Client: The target is a DUF951 domain-containing protein from the Terrabacteria group, and the binder is an antibody Fv.
Target sequence: MPVLKLYLGDVVQTRKTHPCGSDQWTVERLGADVGIRCQGCGRYVLMERAKLERRIKRFVSRPEMDPATSNRASGGAEGQ
Starting heavy and light variable domains: VH: QVQLQQSGPELVRPGASVKMSCKASGYTSTSDWIHWVKQRPGQALEWIGMINLYNGLTTLNQKFRGKATLNVDKSSNTAYMQLSSLTSEDSAVYYCARDYLGSLYWGQGTTLTVSS VL: DIQMTQSPASLSASVGETVTITCRASENTGSELTWYQQKQGKSPQLLVYNTNKLEEGVPSRFSGSGSGTQFSLKINSLQPEDFGGYFCQHWSGSGVTFGGGTKLEVK

Predicted complex (target, then binder):
């Protein structure tokens, strides 16, 4: 089973469509909870990482596969 | 640290249009969304909508369709809002706000007075 | 369609008192709650994000709590600078909804 790892800036397609009609979300915050942004309307959602992982259908875009970029955003994001 | 600078106060006649600006500056590490909010004197805040500074994608409160138009100039990191067919009900302070992880960081506001 | 009911609309209190302001969403959207302070003639300032996290520089006498549809802001031992306006914000549907506000006045 492949291990599902999230990086800041990942665009994911979810199994369920947001009411605005989009099913694509950008990962904006990493931590115990993950912050995601609807690409169709800009809605921000904070949810448990495990919950999001169960809802991901596929990765649409993965601009940062290197863990080094996640350290900065995780630290900064947790402070905000 | 993102700072927002809004354009100066406006005094206009009923029926006119006005365009106000919100320039974003400083360090940014996440969302490119700018919100617009109306506040009449002594009244609650009304969310007008938001716009993405990078791609211009707009989500507008249905109440403001036909009243407010949001635009961006990516090259100057400036968001614009135009209000049309002005009436005295449009007299208010208008804020822009930077969206950071779902919370808002506000500009100083632009006062609009619509006077006959 | 989702409403944020903030109460009370106005509140009189003395320095040193403890007050609680509440926001209720008409349905659970899964949104965390944000609290802002707005002093007369000034821009709103962030106090609490993600329901119970204090913004940098906000005194510890402020605290947020709640989940689902019920949220509260508590101010322990009011100081003179705490009088002013307070309002909540959450994400509803495809947009943002603000509570109607609370005006906190000196008794």
């Amino acid at each position: 089973m492949p291990v599902l790892k999230l990086y800041l800036g990942d665009v994911v397609q979810t199994r369920k469509t947001h009411p605005c009609g989009s099913d694509q979300w950008t990962v904006e915050r990493l931590g115990a909870d993950v912050g995601i942004r609807c690409q169709g309307c800009g809605r921000y959602v904070l949810m448990e990482r495990a919950k999001l992982e169960r809802r991901i259908k596929r990765f649409v875009s993965r601009p940062e596969m290197d863990p080094a970029t996640s350290n900065r955003a995780s630290g900064g994001a947790e402070g905000q | 640290q993102v700072q927002l600078q809004q354009s100066g106060p406006e005094l206009v006649r009923p029926g006119a249009s006005v365009k106000m600006s919100c320039k974003a500056s400083g360090y940014t590490s996440t969302s490119d969304w700018i919100h617009w909010v109306k506040q009449r004197p002594g009244q609650a805040l009304e969310w007008i909508g938001m716009i993405n500074l990078y791609n211009g994608l707009t989500t507008l409160n249905q109440k403001f369709r036909g009243k407010a138009t949001l635009n961006v100039d990516k090259s100057s990191n400036t968001a614009y809002m135009q209000l049309s067919s002005l009436t005295s009900e449009d007299s208010a302070v208008y804020y822009c706000a930077r969206d950071y992880l779902g919370s808002l960081y506000w500009g100083q506001g632009t006062t609009l007075t619509v006077s006959s | 369609d989702i409403q944020m009911t903030q109460s009370p609309a106005s509140l009189s209190a003395s320095v040193g008192e403890t007050v609680t302001i509440t926001c209720r969403a008409s349905e659970n959207t899964g949104s965390e709650l944000t609290w802002y302070q707005q002093k007369q003639g000034k821009s709103p300032q962030l106090l609490v994000y993600n329901t119970n996290k204090l913004e940098e520089g906000v005194p510890s006498r402020f605290s947020g709590s709640g989940s689902g549809t019920q949220f509260s802001l508590k101010i322990n031992s009011l100081q003179p600078e705490d009088f002013g306006g307070y309002f909540c914000q959450h994400w509803s549907g495809s947009g943002v909804t603000f509570g109607g506000g609370t005006k906190l006045e000196v008794k």
Which surface does the antibody face?

Consultant: Strand residues Glu28, Arg29, Arg37, Gly42, Arg43, Tyr44 and Leu46, plus loop residues His18, Cys20, Gln39, Gly40 and Cys41. In the starting model, heavy Trp33 lies over Arg37, Cys41 and Gly42, heavy Asp99 forms a salt bridge with Arg37, and light Trp91 covers Arg43 and Tyr44. Residues are numbered sequentially along each chain. The structures and the binding effects are all computed; they are plausible, but nothing here is measured.

Client: In the first round, light Thr29Val/Gly30Leu changes two neighbours in CDR-L1. How does it compare with the starting design as the reference?

Consultant: It is expected to hurt badly, so the reference stays. Thr29 gives a backbone hydrogen bond to target Arg43, and Gly30 only grazes Leu46. With both substitutions, the model can't place the antibody reliably. Leucine's added bulk at a glycine position may be hard to fit, though the pair doesn't show which change matters.

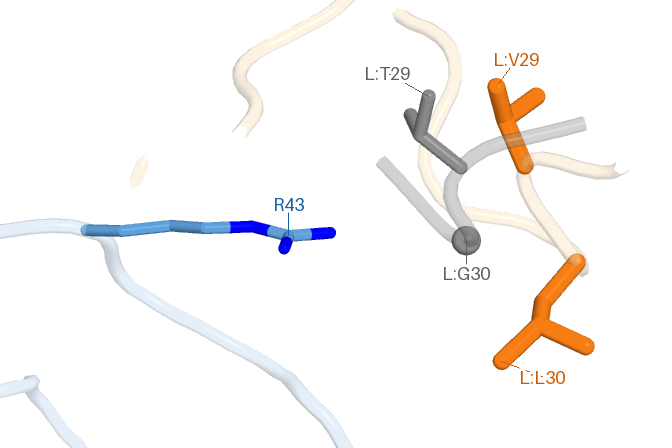
Light Thr29Val/Gly30Leu near target Arg43, with the old side chains gray, the new ones orange and the target blue. Here and below, any dashes link polar atoms that lie close in one sampled model; the description keeps to bonds found in a majority of the models.

Client: Next, heavy Tyr105Gln in CDR-H3 with light Ser94Trp in CDR-L3?

Consultant: This too is expected to hurt badly, and neither substitution is kept. Heavy Tyr105 has no steady contact with the target in the reference, while light Ser94 sits against Cys41. The changed antibody has no dependable placement. Tryptophan is far larger than serine, so crowding near Cys41 is a possible reason.

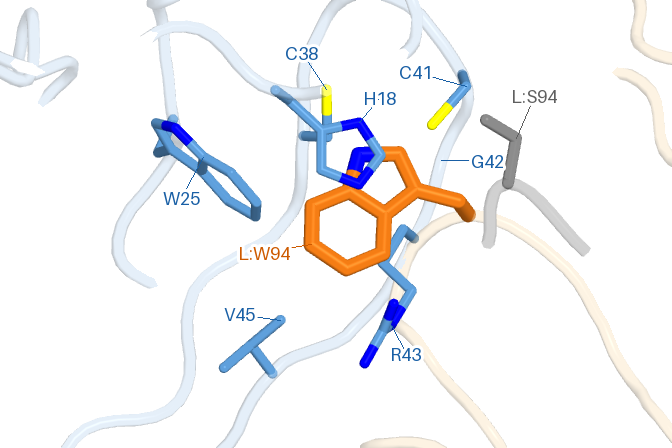
Light Ser94Trp laid onto the earlier design's pose, near target His18, Trp25, Cys38, Cys41, Gly42, Arg43 and Val45.

Client: What about heavy Tyr54Asn in CDR-H2 with light Glu32Met in CDR-L1?

Consultant: That pair is expected to help, and both substitutions enter the reference. Position 54 has no steady target contact before or after. Light Glu32 rests on Leu46; Met32 keeps that contact and adds Tyr44, although heavy Leu101 gives up its own contact with Tyr44. A nonpolar side chain probably suits Leu46 better than a charged one, but the share owed to Asn54 is unknown.

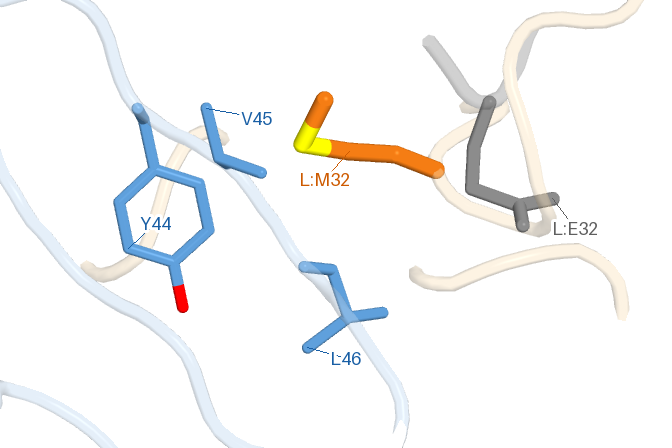
Light Glu32Met near target Tyr44, Val45 and Leu46.

Client: With Asn54 and Met32 in the reference, how does heavy Thr59Val in CDR-H2 do alongside light Tyr49Phe in the framework?

Consultant: It is expected to hurt badly, leaving the reference unchanged. The side chain of heavy Thr59 hydrogen-bonds to the backbone of Cys41, and light Tyr49 lies against Arg72. Neither contact can be relied on afterwards. Valine has no hydroxyl to replace threonine's, a likely cost, but Tyr49Phe may contribute too.

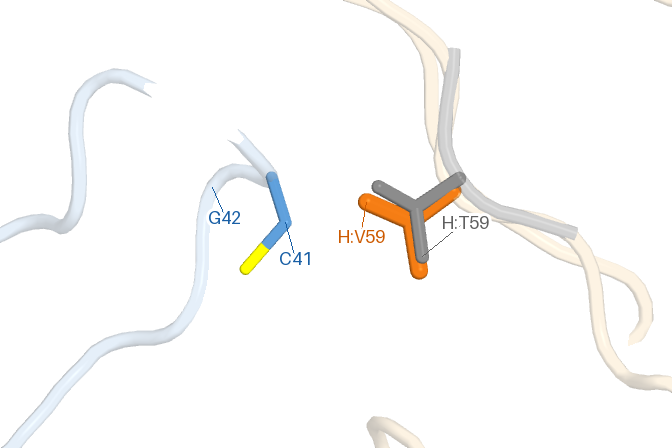
Heavy Thr59Val laid onto the earlier design's pose, near target Cys41 and Gly42.

Client: Heavy Tyr100Glu in CDR-H3 with light Asn50Glu in CDR-L2?

Consultant: The prediction is again a large loss, and the reference holds. Heavy Tyr100 hydrogen-bonds to Ser70 and both packs against and makes a backbone hydrogen bond to Arg72, while light Asn50 rests on Leu46. With two glutamates, the placement becomes unreliable. Bringing a charge up to nonpolar Leu46 may be unfavorable, but the two effects can't be separated.

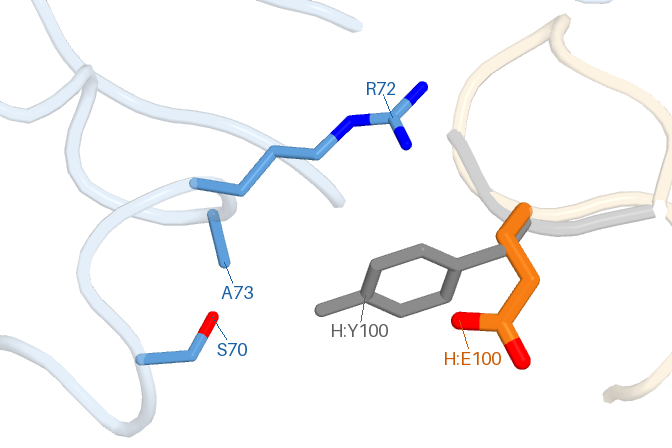
Heavy Tyr100Glu laid onto the earlier design's pose, near target Ser70, Arg72 and Ala73.

Client: Heavy Trp33His in CDR-H1 with light Ser31Ile in CDR-L1?

Consultant: Expected to hurt badly; neither is carried forward. Heavy Trp33 spans Arg37, Cys41 and Gly42, whereas light Ser31 only brushes Asp33 and Leu46. Histidine is smaller than tryptophan and probably can't cover the same surface. That makes Trp33 the likelier source of the loss, without proving it.

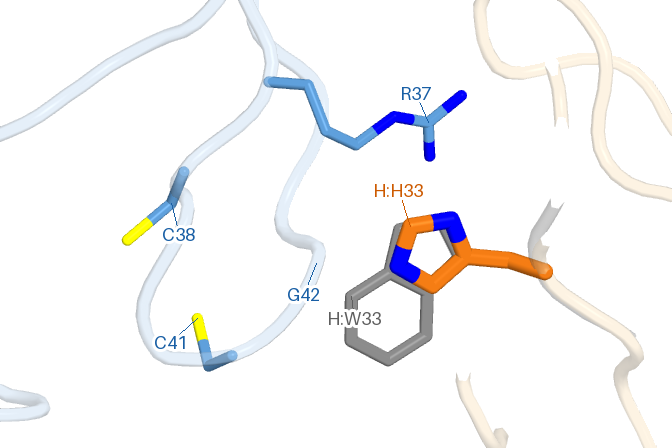
Heavy Trp33His laid onto the earlier design's pose, near target Arg37, Cys38, Cys41 and Gly42.

Client: Heavy Leu57Ala in CDR-H2 with light Gly93Thr in CDR-L3?

Consultant: The pair is expected to hurt badly, so the reference remains. Heavy Leu57 covers Gly40, and the smaller alanine loses that contact. Light Gly93 lightly touches His18 and Arg43; Thr93 packs more fully on Arg43. That gain evidently doesn't rescue the design, and the lost leucine contact is a plausible reason.

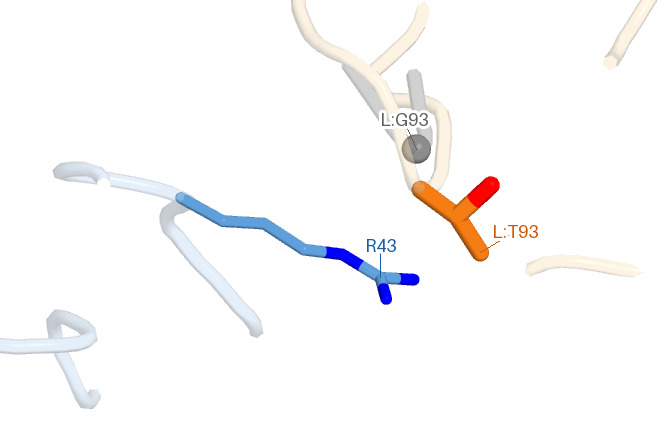
Light Gly93Thr near target Arg43.

Client: Heavy Asn54Asp with light Met32Ile, both at positions already changed once?

Consultant: A large loss is predicted, and Asn54 and Met32 stay. Position 54 still touches nothing steadily. Light Ile32 loses Met32's contacts with Tyr44 and Leu46, the antibody shifts on the target, and heavy Trp33 comes away from Cys41. Isoleucine is nonpolar too, but its side chain is shorter, which may explain the lost reach.

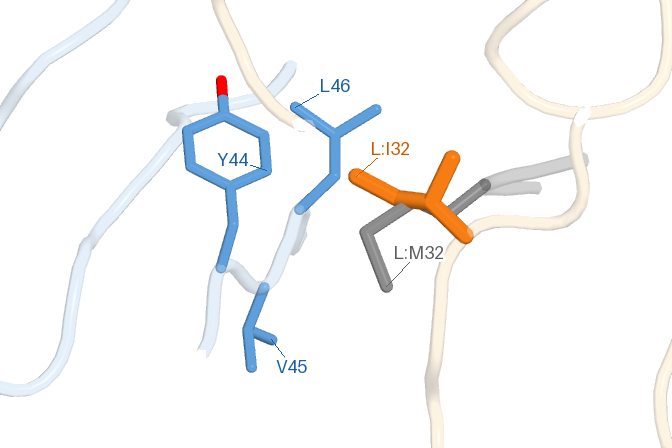
Light Met32Ile near target Tyr44, Val45 and Leu46.

Client: Heavy Ser103Asn in CDR-H3 with light Gly93Leu?

Consultant: It is expected to hurt badly and is dropped. Heavy Ser103 hydrogen-bonds to Arg72, and Asn103 has no steady contact. Light Leu93 touches His18 and Arg43 as lightly as glycine does, yet the whole antibody shifts. Leucine's bulk could be behind that shift, but the contacts don't settle it.

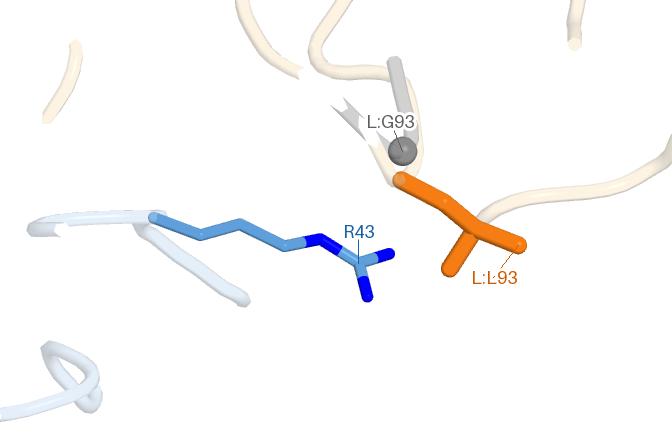
Light Gly93Leu near target Arg43.

Client: Heavy Tyr105Trp with light Trp91Gln in CDR-L3?

Consultant: Again the pair is expected to hurt badly, with no change to the reference. Light Trp91 covers Arg43 and Tyr44, and heavy Tyr105 now hydrogen-bonds to Arg72. Neither interaction survives in a trustworthy model. Glutamine is much smaller than tryptophan and probably leaves part of that surface bare, though Tyr105Trp could also play a part.

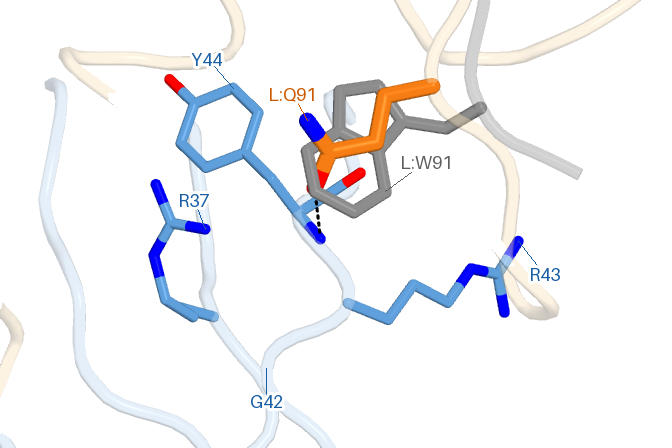
Light Trp91Gln near target Arg37, Gly42, Arg43 and Tyr44.

Client: Heavy Leu101Ile in CDR-H3 with light Tyr49Leu?

Consultant: Expected to hurt badly, so Leu101 and Tyr49 remain. In the reference, heavy Leu101 touches Glu28, Arg72 and Ala73; Ile101 sits on Arg29 and Tyr44 instead. Light Leu49 loses Tyr49's contact with Arg72, and the antibody shifts. Leucine and isoleucine are alike in size and polarity, so those properties don't explain the result.

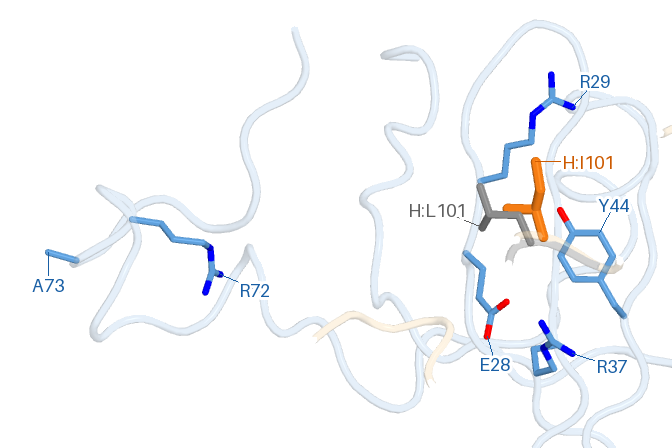
Heavy Leu101Ile near target Glu28, Arg29, Arg37, Tyr44, Arg72 and Ala73.

Client: The same heavy Leu101Ile, now with light Tyr49Asp?

Consultant: This version is also expected to hurt badly, and the reference stands. Here the model doesn't settle on a placement at all, so the contacts of Leu101 and Tyr49 can't be traced. Aspartate could attract positively charged Arg72, but any such benefit doesn't show. Ile101 is common to both rounds, yet it is never tested alone.

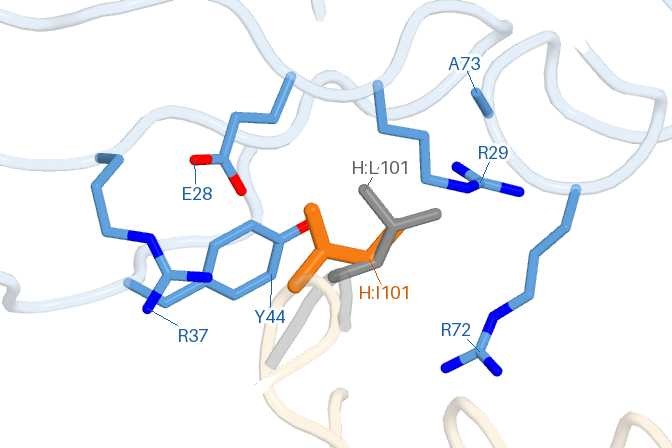
Heavy Leu101Ile laid onto the earlier design's pose, near target Glu28, Arg29, Arg37, Tyr44, Arg72 and Ala73.

Client: Heavy Tyr100Asp/Leu101Tyr, side by side in CDR-H3?

Consultant: The double substitution is expected to hurt badly and goes no further. It replaces Tyr100, with its contacts to Ser70 and Arg72, and Leu101, which touches Glu28, Arg72 and Ala73. No reliable arrangement follows. Tyrosine is bulkier and more polar than leucine, which may suit position 101 poorly, but Asp100 is an equally open explanation.

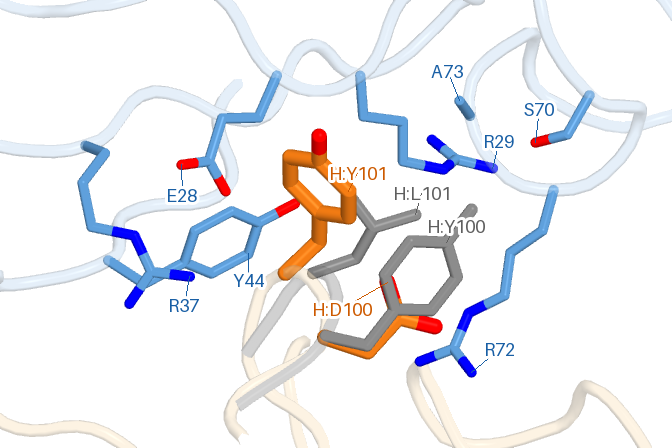
Heavy Tyr100Asp/Leu101Tyr laid onto the earlier design's pose, near target Glu28, Arg29, Arg37, Tyr44, Ser70, Arg72 and Ala73.

Client: Heavy Tyr100Thr with light Trp91Phe?

Consultant: Expected to hurt badly; both original residues stay. Tyr100's contacts with Ser70 and Arg72 and Trp91's with Arg43 and Tyr44 all become uncertain. Phenylalanine is aromatic but smaller than tryptophan, so an aromatic ring alone may not be enough at light position 91. Thr100 clouds that reading.

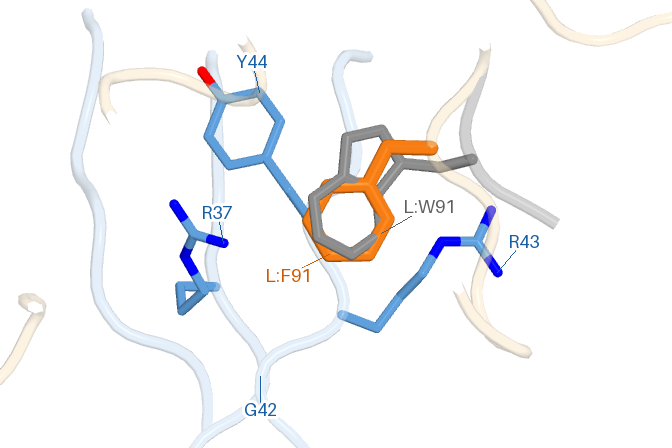
Light Trp91Phe laid onto the earlier design's pose, near target Arg37, Gly42, Arg43 and Tyr44.

Client: Heavy Tyr100His/Ser103Thr, both in CDR-H3?

Consultant: This pair is expected to help, and both substitutions join the reference. On contacts alone that is surprising: His100 loses Tyr100's interactions with Ser70 and Arg72, and Thr103 loses Ser103's hydrogen bond to Arg72. Elsewhere, light Gly93 gains a backbone hydrogen bond to His18. That may contribute, but the contacts don't fully explain the improvement or divide it between the two changes.

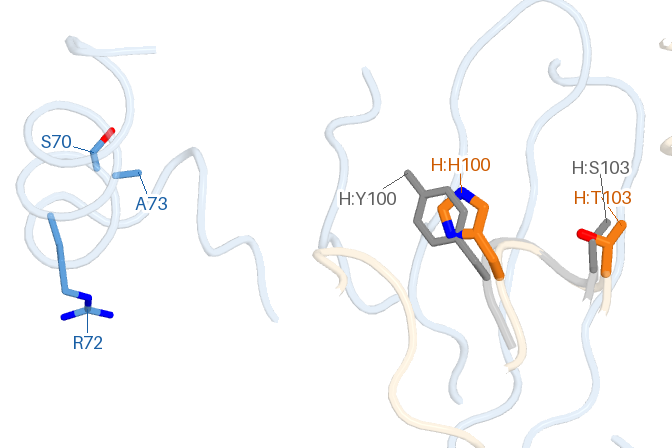
Heavy Tyr100His/Ser103Thr near target Ser70, Arg72 and Ala73.

Client: Against that updated reference, light Trp91Ser/Ser92Glu in CDR-L3?

Consultant: It is expected to hurt badly, so the reference is kept. Trp91 covers Arg43 and Tyr44, while Ser92 barely reaches Arg43. The changed loop has no dependable placement. Serine is far too small to replace tryptophan's coverage, the likelier problem, and a negative charge near Arg43 doesn't visibly compensate.

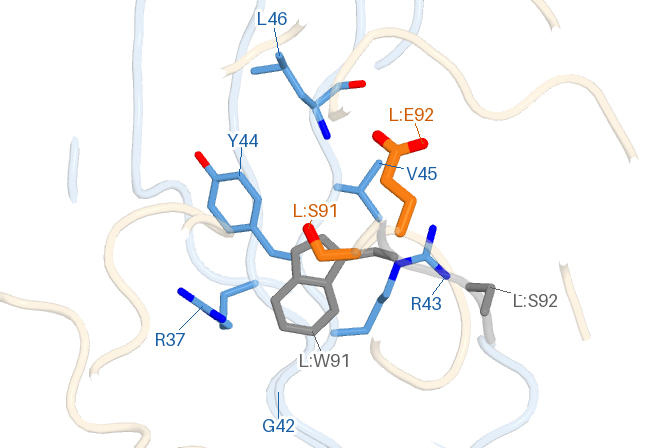
Light Trp91Ser/Ser92Glu laid onto the earlier design's pose, near target Arg37, Gly42, Arg43, Tyr44, Val45 and Leu46.

Client: Which design finishes as the overall best, and what does this target want from a binder?

Consultant: The best is the reference carrying heavy Tyr54Asn/Tyr100His/Ser103Thr and light Glu32Met, with a large predicted improvement over the start.
Final heavy and light variable domains: VH: QVQLQQSGPELVRPGASVKMSCKASGYTSTSDWIHWVKQRPGQALEWIGMINLNNGLTTLNQKFRGKATLNVDKSSNTAYMQLSSLTSEDSAVYYCARDHLGTLYWGQGTTLTVSS VL: DIQMTQSPASLSASVGETVTITCRASENTGSMLTWYQQKQGKSPQLLVYNTNKLEEGVPSRFSGSGSGTQFSLKINSLQPEDFGGYFCQHWSGSGVTFGGGTKLEVK

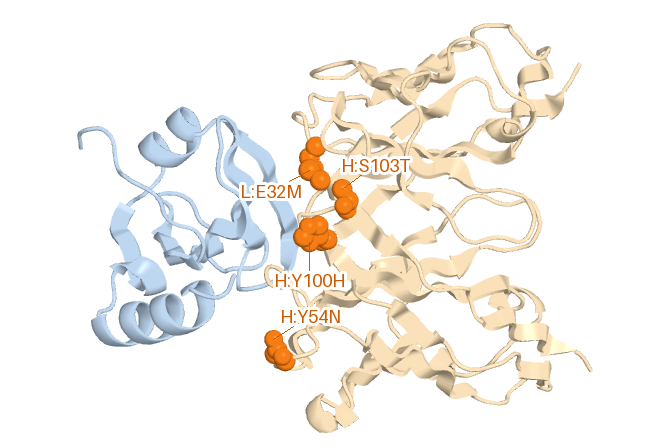
The whole final complex, with the target pale blue, the binder pale orange and the side chains that differ from the start as orange spheres.

Consultant: The predictions favor broad contact over the strand and its neighbouring loop. On the heavy chain, that means a large aromatic at 33 over Arg37, Cys41 and Gly42, a leucine at 57 against Gly40, and a hydroxyl-bearing threonine at 59 for the Cys41 backbone. Asp99 supplies a negative charge for Arg37, and Ser31 also hydrogen-bonds to Arg37; neither is varied here. Leu101 touches Glu28, and neither isoleucine nor tyrosine is an expected improvement in the pairs tried.

On the light chain, they favor tryptophan at 91 over Arg43 and Tyr44: glutamine, phenylalanine and serine all appear in losing pairs. Methionine at 32 suits Tyr44 and Leu46, where a flexible nonpolar chain looks better than glutamate or the shorter isoleucine. Small residues fit best at 93, whose backbone bonds to His18 and Arg43, and at 94, beside Cys41.

What to avoid is trimming the large side chains at heavy 33 and light 91, adding bulk at light 30, 93 or 94, or placing a charge at light 50 beside Leu46. Contacts with Ser70 and Arg72 seem dispensable, since the best design drops several of them; still, glutamate, aspartate and threonine at heavy 100 all occur in losing pairs. Because every round changes two residues, these are leanings for single positions, not proofs.